# Substitutions in an antibody Fv against riboflavin kinase

The target is riboflavin kinase from Staphylothermus marinus.

Target sequence: MPIKLKGKIVSGLGVGAKYVQLYRGVFNKYLGIDPYPGTLNIDIGQDFFIYTKKLKAKIIPPPRKGLGCVLAYPGILMGIKIYVIKPCITNHGRNILEIISDKNLRKTLNLKDNDIVEIIIYDEEDYSYI

Starting Fv: VH: QVQLQESGPGLVKPSETLSLTCTVSGFLSSNDNFHWVRQAPGKGLEWLGVIKVSGRPRYNTPFTSRLTISVDTSKNQFSLKLSSVTAADTAVYYCARSDFGALDHWGQGTLVTVSS VL: EIVLTQSPDFQSVTPKEKVTITCRASQSVYSLLHWYQQKPDQSPKLLIKHANILESGIPSRFSGSGSGTDFTLTINSLEAEDAATYYCQQALTGTITFGQGTKLEIK

Predicted complex (target, then binder):
């Protein structure tokens, strides 16, 4: 079953754009998107790994030696296809979810810091049928 | 612009296999999902199953033992086979395409009657 | 299985009236609910996707609302051509169920 999460939009420090650019090729190859260079960051107020028992992420290999792999959880934000991305090697989840899309989500959806949004996160297999 | 058309025999004998084909015109994306939906005379819509262009189907639970959905990408065709039919399988059969769970394109439908 | 229950099953309505059709899901489908119109001897036609997004080419008198388990299709100022059967549909996990349908007739 997909999971609905509420979160508050928070500022990133610009690090998301650099990260997305480094991984652009593997995101294109393995997720089938040309990502907008940036992340939408959402504070869900709890540890995301509470939910990882129920979700099967797509594993994105590193784009080159010295970089890590990425877990990608497919989802929906206000009718738009998204991915929640996490490093593969992490010992603890965070409250902040980093979201990528082929769209500039803030501009496309007129979203601002402190707006409350709902996202729906899928198992990869179920997502392929919607 | 995607267009869908069902074809197949309109009459099938009880206990035999109902076989239909959906021909898709226009672009076929590997991410497209195609469905079979039927409607018995005077009744509502009943979903039968879905197939990805990549070839893996999912079926509505009551039909899992009798239903086969397949794809032939070289012909832009999707097929339905429903074995061991009875009068209860008499219906108009539709093929449809979904985009993000919504069925935005439908074929015109084909009536299949199961009768001796 | 997610069951969708529509209300009413049938409604006889006068042109220009506002019509409301409801759909209740047996469990939350979040906003992943869609509405279809089917005229006699025709294929269904998508009206509303994702609870409240009007499909391209559909008149603005049609609107949708709701989330979770309770959803509403509204026709503001009914026209004679709107006589049809209406269905709600969910695809939360990629498997589909339809509501039983609501038939609208013109008085």
């Amino acid at each position: 079953m997909p999971i609905k999460l509420k979160g508050k939009i928070v500022s990133g420090l610009g690090v998301g754009a650099k990260y997305v650019q480094l991984y652009r090729g593997v995101f294109n190859k393995y997720l089938g998107i040309d990502p907008y260079p940036g992340t939408l960051n959402i504070d869900i107020g709890q540890d995301f790994f509470i939910y990882t028992k129920k979700l099967k992420a797509k594993i994105i290999p590193p784009p080159r030696k010295g970089l890590g792999c990425v877990l990608a959880y497919p989802g929906i934000l206000m009718g738009i296809k998204i991915y929640v991305i996490k490093p593969c090697i992490t010992n603890h989840g965070r409250n902040i979810l980093e979201i990528i899309s082929d769209k500039n989500l803030r501009k496309t959806l007129n979203l601002k810091d402190n707006d409350i949004v709902e996202i729906i996160i899928y198992d990869e297999e179920d997502y392929s049928y919607i | 612009q995607v267009q869908l058309q069902e074809s197949g025999p309109g009459l099938v004998k009880p206990s035999e296999t109902l076989s239909l084909t959906c021909t898709v015109s226009g672009f076929l994306s590997s991410n497209d999902n195609f469905h079979w939906v039927r409607q018995a005379p005077g009744k509502g819509l009943e979903w039968l199953g879905v197939i990805k262009v990549s070839g893996r189907p999912r079926y509505n639970t009551p039909f899992t033992s009798r239903l086969t959905i397949s794809v032939d990408t070289s012909k832009n065709q999707f097929s339905l086979k429903l074995s061991s039919v009875t009068a209860a399988d008499t219906a108009v059969y539709y093929c449809a395409r979904s985009d993000f769970g919504a069925l935005d394109h439908w074929g015109q439908g084909t009536l299949v009657t199961v009768s001796s | 299985e997610i069951v969708l229950t529509q209300s009413p099953d049938f409604q006889s309505v006068t042109p220009k009236e506002k019509v409301t059709i409801t759909c209740r899901a047996s469990q939350s489908v979040y906003s992943l609910l869609h509405w279809y119109q089917q005229k006699p001897d025709q294929s269904p036609k998508l009206l509303i996707k994702h609870a409240n997004i009007l499909e391209s080419g559909i008149p603005s008198r049609f609107s949708g609302s709701g989330s979770g388990t309770d959803f509403t299709l509204t026709i503001n100022s009914l026209e004679a051509e709107d006589a049809a059967t209406y269905y709600c549909q969910q695809a939360l996990t990629g498997t589909i169920t339809f509501g039983q349908g609501t038939k609208l007739e013109i008085k």

Every structure and binding effect described here is computed, and none has been measured.

## CDR-H1 and the target's C-terminus

The first step changes H:asparagine 33 to tryptophan, and the predicted outcome is a large loss of binding. (H: and L: mark the binder's heavy and light chains, each numbered sequentially.) H:Asn33 hydrogen-bonds to the backbone of target Ser128 and Ile130 and rests against Tyr129. With tryptophan, the binder cannot be placed reliably, so any explanation is tentative, but the indole may be too bulky here. The starting design remains the baseline.

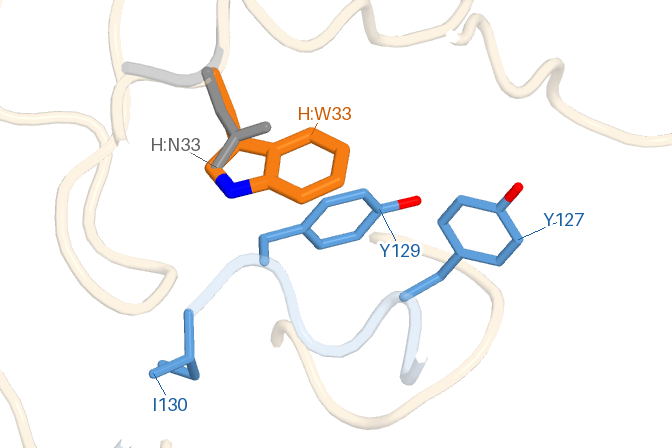
H:asparagine 33 to tryptophan, with the old binder overlaid on the new pose, the old side chain gray, the new one orange, and target Tyr127, Tyr129 and Ile130 blue. These views use one predicted model apiece and draw its polar contacts as dashes; the text counts only contacts that most of the models share.

## The light chain and the target's strands

Applied to the baseline, changing L:leucine 92 to phenylalanine probably disfavors binding in the prediction. Both residues touch target Pro2 and make a backbone hydrogen bond to Tyr122, and the ring adds packing against Tyr122. A few contacts appear elsewhere, but H:Arg58 loses its salt bridge to target Glu125, which may outweigh them. Leucine stays.

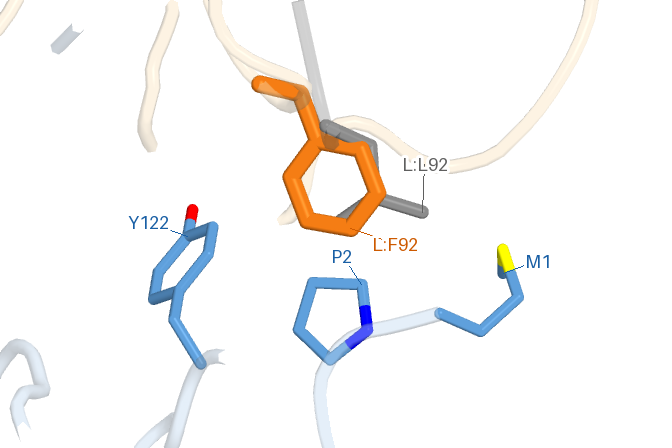
L:leucine 92 to phenylalanine, beside target Met1, Pro2 and Tyr122.

In this binder, changing L:tyrosine 30 to methionine probably reduces predicted binding. The tyrosine, in CDR-L1, lies against target Pro2, Lys4 and Ile120 and hydrogen-bonds to the Pro2 backbone. Methionine keeps the packing and reaches Ile3, but gives up that bond, while L:Leu92 loses its own to target Tyr122. The extra packing seems insufficient compensation, and the substitution is dropped.

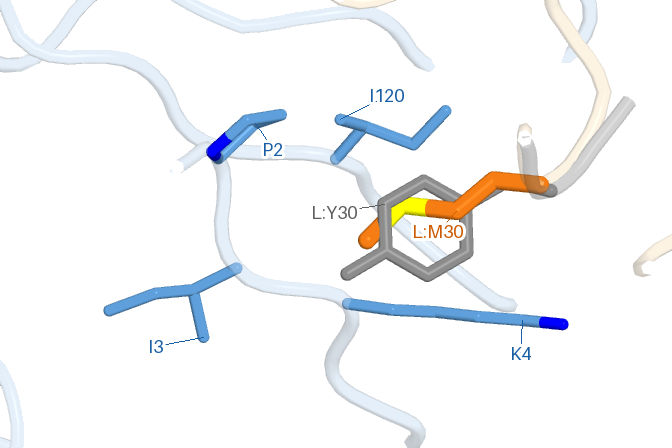
L:tyrosine 30 to methionine, with target Pro2, Ile3, Lys4 and Ile120.

The computed outcome of changing L:tyrosine 30 to valine is a gain in binding. Valine lets go of target Pro2 and sits against Lys4, Glu118 and Ile120. Nearby, L:Ser28 gains a backbone hydrogen bond to target Lys4, and L:Leu92 now reaches Lys4 and Ile120. A compact hydrophobic side chain plausibly lets both loops settle closer to the strands. L:Val30 joins the baseline.

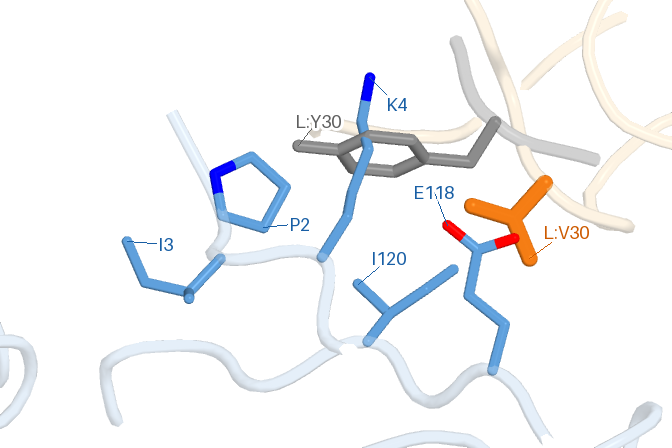
L:tyrosine 30 to valine, among target Pro2, Ile3, Lys4, Glu118 and Ile120.

## CDR-L3, CDR-H1 and CDR-L1 around the target's termini

On this baseline, changing L:glycine 94 to proline is predicted to be binding-neutral. Glycine only grazes target Tyr129 and Ile130, whereas the proline ring meets Asp126 and Tyr129 in the C-terminal helix. H:Asn33 gains a hydrogen bond to the target Tyr129 backbone, but H:Phe100 loses target Ile130 and L:Leu32 loses target Ile76. These shifts may cancel, and glycine stays.

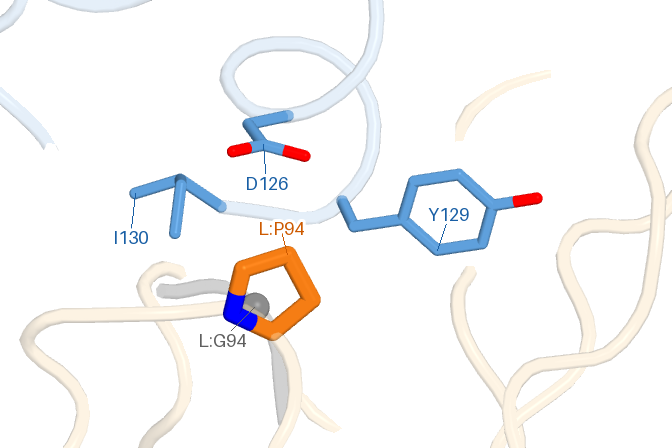
L:glycine 94 to proline, near target Asp126, Tyr129 and Ile130.

Changing L:threonine 93 to serine does not appreciably alter modelled binding. Threonine leans on target Met1, while serine, a methyl group smaller, hardly reaches it. Contacts from H:Phe100 to target Ile130 and from L:Leu32 to target Ile120 also lapse. The Met1 contact appears to be worth little, and the baseline keeps threonine.

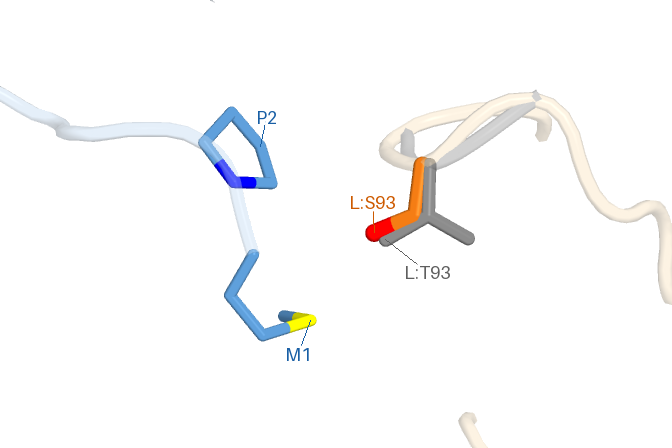
L:threonine 93 to serine, next to target Met1 and Pro2.

The expected result of changing H:asparagine 33 to methionine is no real change in binding. The hydrogen bond to the target Ser128 backbone goes, and methionine lies along Tyr129 and Ile130, while H:Val50, H:Lys52 and H:Phe100 each shed some packing. A flexible side chain apparently fits where tryptophan may not, trading polar for nonpolar contact. Asparagine is retained.

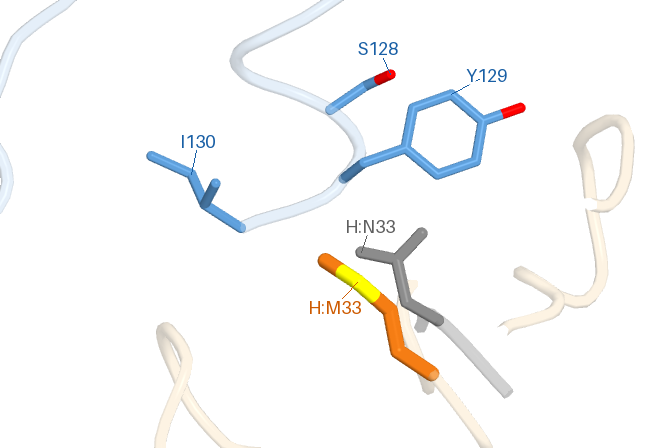
H:asparagine 33 to methionine, with target Ser128, Tyr129 and Ile130.

Applied to the baseline, changing L:valine 30 to threonine is predicted to disfavor binding. Threonine holds target Ile120 but loses Lys4 and Glu118. Across the interface, H:Phe100 loses target Ile76, Gly79 and Ile80, though H:Arg58 and L:Ser28 gain packing. Since threonine is nearly valine's shape, with a hydroxyl replacing a methyl, nonpolar character seems to matter as well as size. Valine stays.

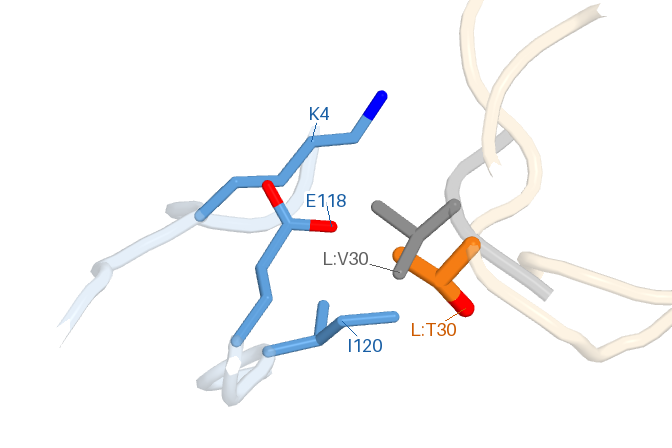
L:valine 30 to threonine, facing target Lys4, Glu118 and Ile120.

## The CDR3 loops

In this binder, changing H:phenylalanine 100 to isoleucine greatly boosts predicted binding. Phenylalanine touches target Ile76, Gly79, Ile80, Lys81, Tyr127 and Ile130, while isoleucine touches only Lys81, so the local contacts do not explain the gain. Elsewhere, H:Lys52 gains a hydrogen bond to target Ser128 and H:Arg58 packs against Asp126. Perhaps removing the ring lets the heavy chain sit more comfortably on the helix. H:Ile100 is carried forward.

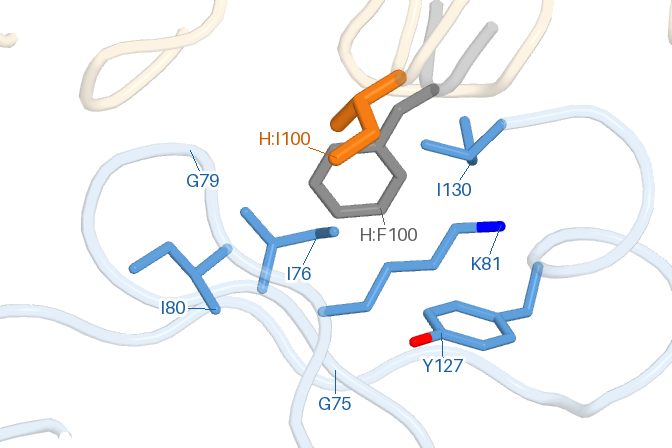
H:phenylalanine 100 to isoleucine, with target residues including Ile76, Gly79, Lys81, Tyr127 and Ile130.

The computed outcome of changing L:glycine 94 to proline on this new baseline is a slight gain in binding. Proline again replaces a glancing contact with packing against target Asp126 and Tyr129. H:Arg58 shifts its packing from target Asp126 to Glu125, and H:Asn33 loses its bond to Ser128. Proline may also stiffen the loop, though its earlier neutral result suggests any benefit is small and depends on context. L:Pro94 enters the baseline.

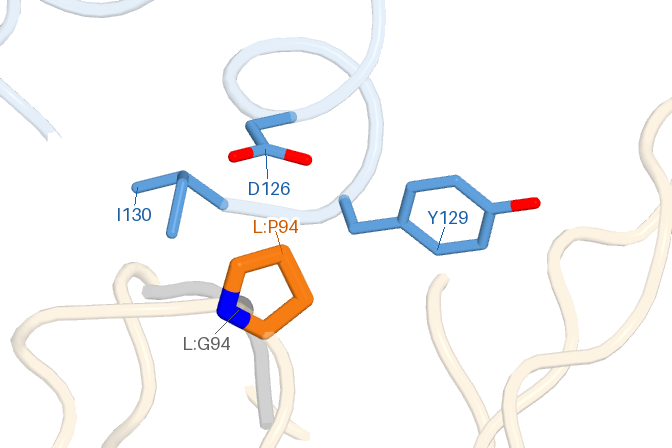
L:glycine 94 to proline, alongside target Asp126, Tyr129 and Ile130.

## CDR-H1 and CDR-H2 along the helix

Made on that baseline, changing H:asparagine 33 to glycine is expected to disfavor binding. Asparagine at this point packs against target Tyr129 and bonds to its backbone, whereas glycine makes no lasting contact. H:Arg58 also loses its salt bridge to target Glu125, and H:Lys52, though gaining a bond to the Ile130 backbone, approaches the like-charged target Lys81. The position seems to need a side chain that reaches the helix, and asparagine stays.

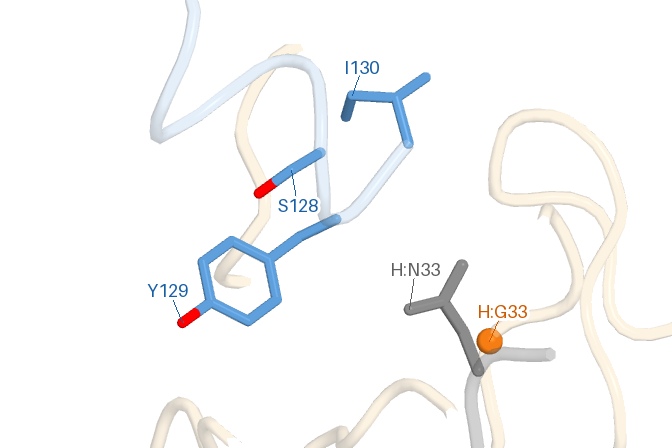
H:asparagine 33 to glycine, beside target Ser128, Tyr129 and Ile130.

Changing H:lysine 52 to phenylalanine reduces modelled binding. Both side chains lie against target Ser128 and Tyr129, so the direct contacts do not separate them. Despite small gains elsewhere, H:Arg58 loses its packing and salt bridge with target Glu125, suggesting that the rigid ring disturbs how CDR-H2 meets the helix. The substitution is dropped.

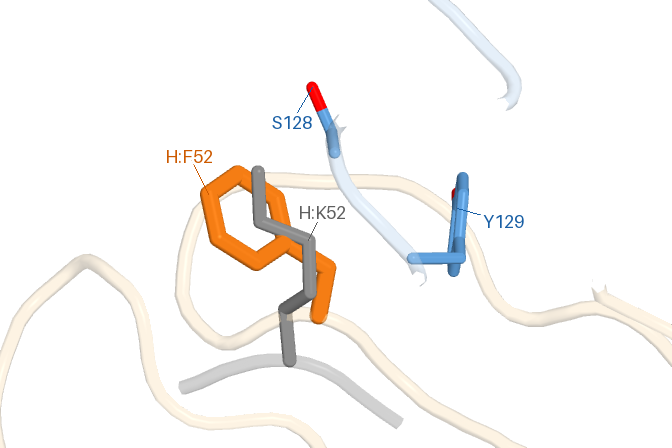
H:lysine 52 to phenylalanine, against target Ser128 and Tyr129.

The predicted outcome of changing H:lysine 52 to glutamine is essentially unchanged binding. Glutamine keeps the packing on target Ser128 and Tyr129 and adds hydrogen bonds to the Ser128 backbone and side chain. These may merely repay the cost of stripping water from the amide, and the positive charge looks dispensable. The baseline keeps lysine.

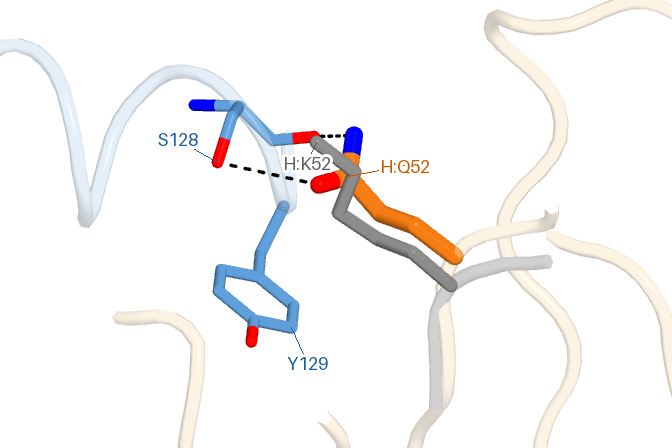
H:lysine 52 to glutamine, with target Ser128 and Tyr129.

## CDR-L3 against the strands

Applied to the baseline, changing L:leucine 92 to glutamine disfavors computed binding. The backbone hydrogen bond to target Tyr122 and the Lys4 contact survive, but packing against Pro2 and Ile120 is lost. A polar amide is likely a poor partner for those nonpolar side chains, and leucine stays.

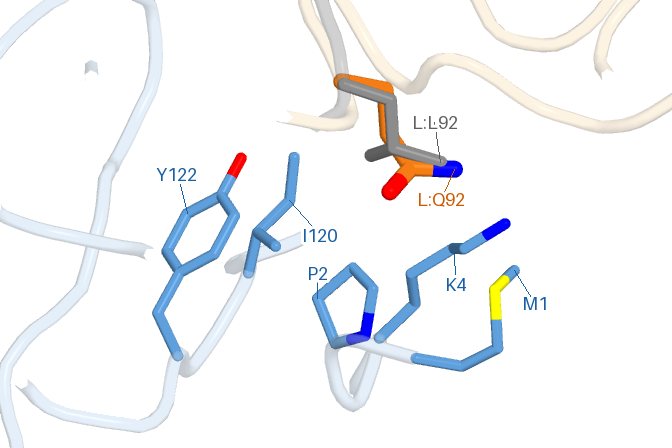
L:leucine 92 to glutamine, among target Met1, Pro2, Lys4, Ile120 and Tyr122.

## The whole interface

The best design carries L:Val30, L:Pro94 and H:Ile100. It is predicted to bind far better than the start, with a confidently modelled interface.

Its sequence: VH: QVQLQESGPGLVKPSETLSLTCTVSGFLSSNDNFHWVRQAPGKGLEWLGVIKVSGRPRYNTPFTSRLTISVDTSKNQFSLKLSSVTAADTAVYYCARSDIGALDHWGQGTLVTVSS VL: EIVLTQSPDFQSVTPKEKVTITCRASQSVVSLLHWYQQKPDQSPKLLIKHANILESGIPSRFSGSGSGTDFTLTINSLEAEDAATYYCQQALTPTITFGQGTKLEIK

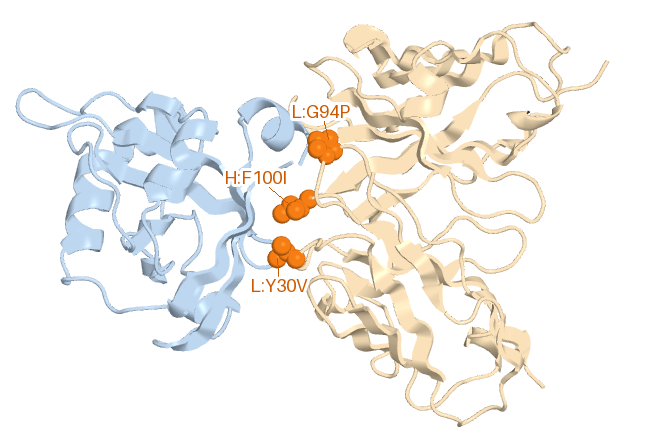
The final complex, with the target pale blue, the binder pale orange and the side chains that differ from the start as orange spheres.

On the strand surface around target Lys4 and Ile120, the predictions favor aliphatic side chains: compact L:Val30 and L:Leu92. Polar replacements fare worse at both, as does tyrosine at L:30, and probably methionine there and phenylalanine at L:92. Beside target Lys81, they strongly favor H:Ile100 over phenylalanine, despite its smaller footprint.

Around target Tyr129, they favor asparagine or methionine at H:33, avoiding both tryptophan and glycine, and a flexible polar residue at H:52 over phenylalanine. Proline at L:94 offers a slight advantage once H:Ile100 is present, while L:93 accepts threonine or serine.

In the best design, H:Arg56 pairs with target Glu125, and H:Arg58 with Glu125 and Asp126. Neither arginine is substituted in any step, but losing the bridge from H:Arg58 to Glu125 repeatedly accompanies poorer predicted binding, so that pairing looks worth preserving.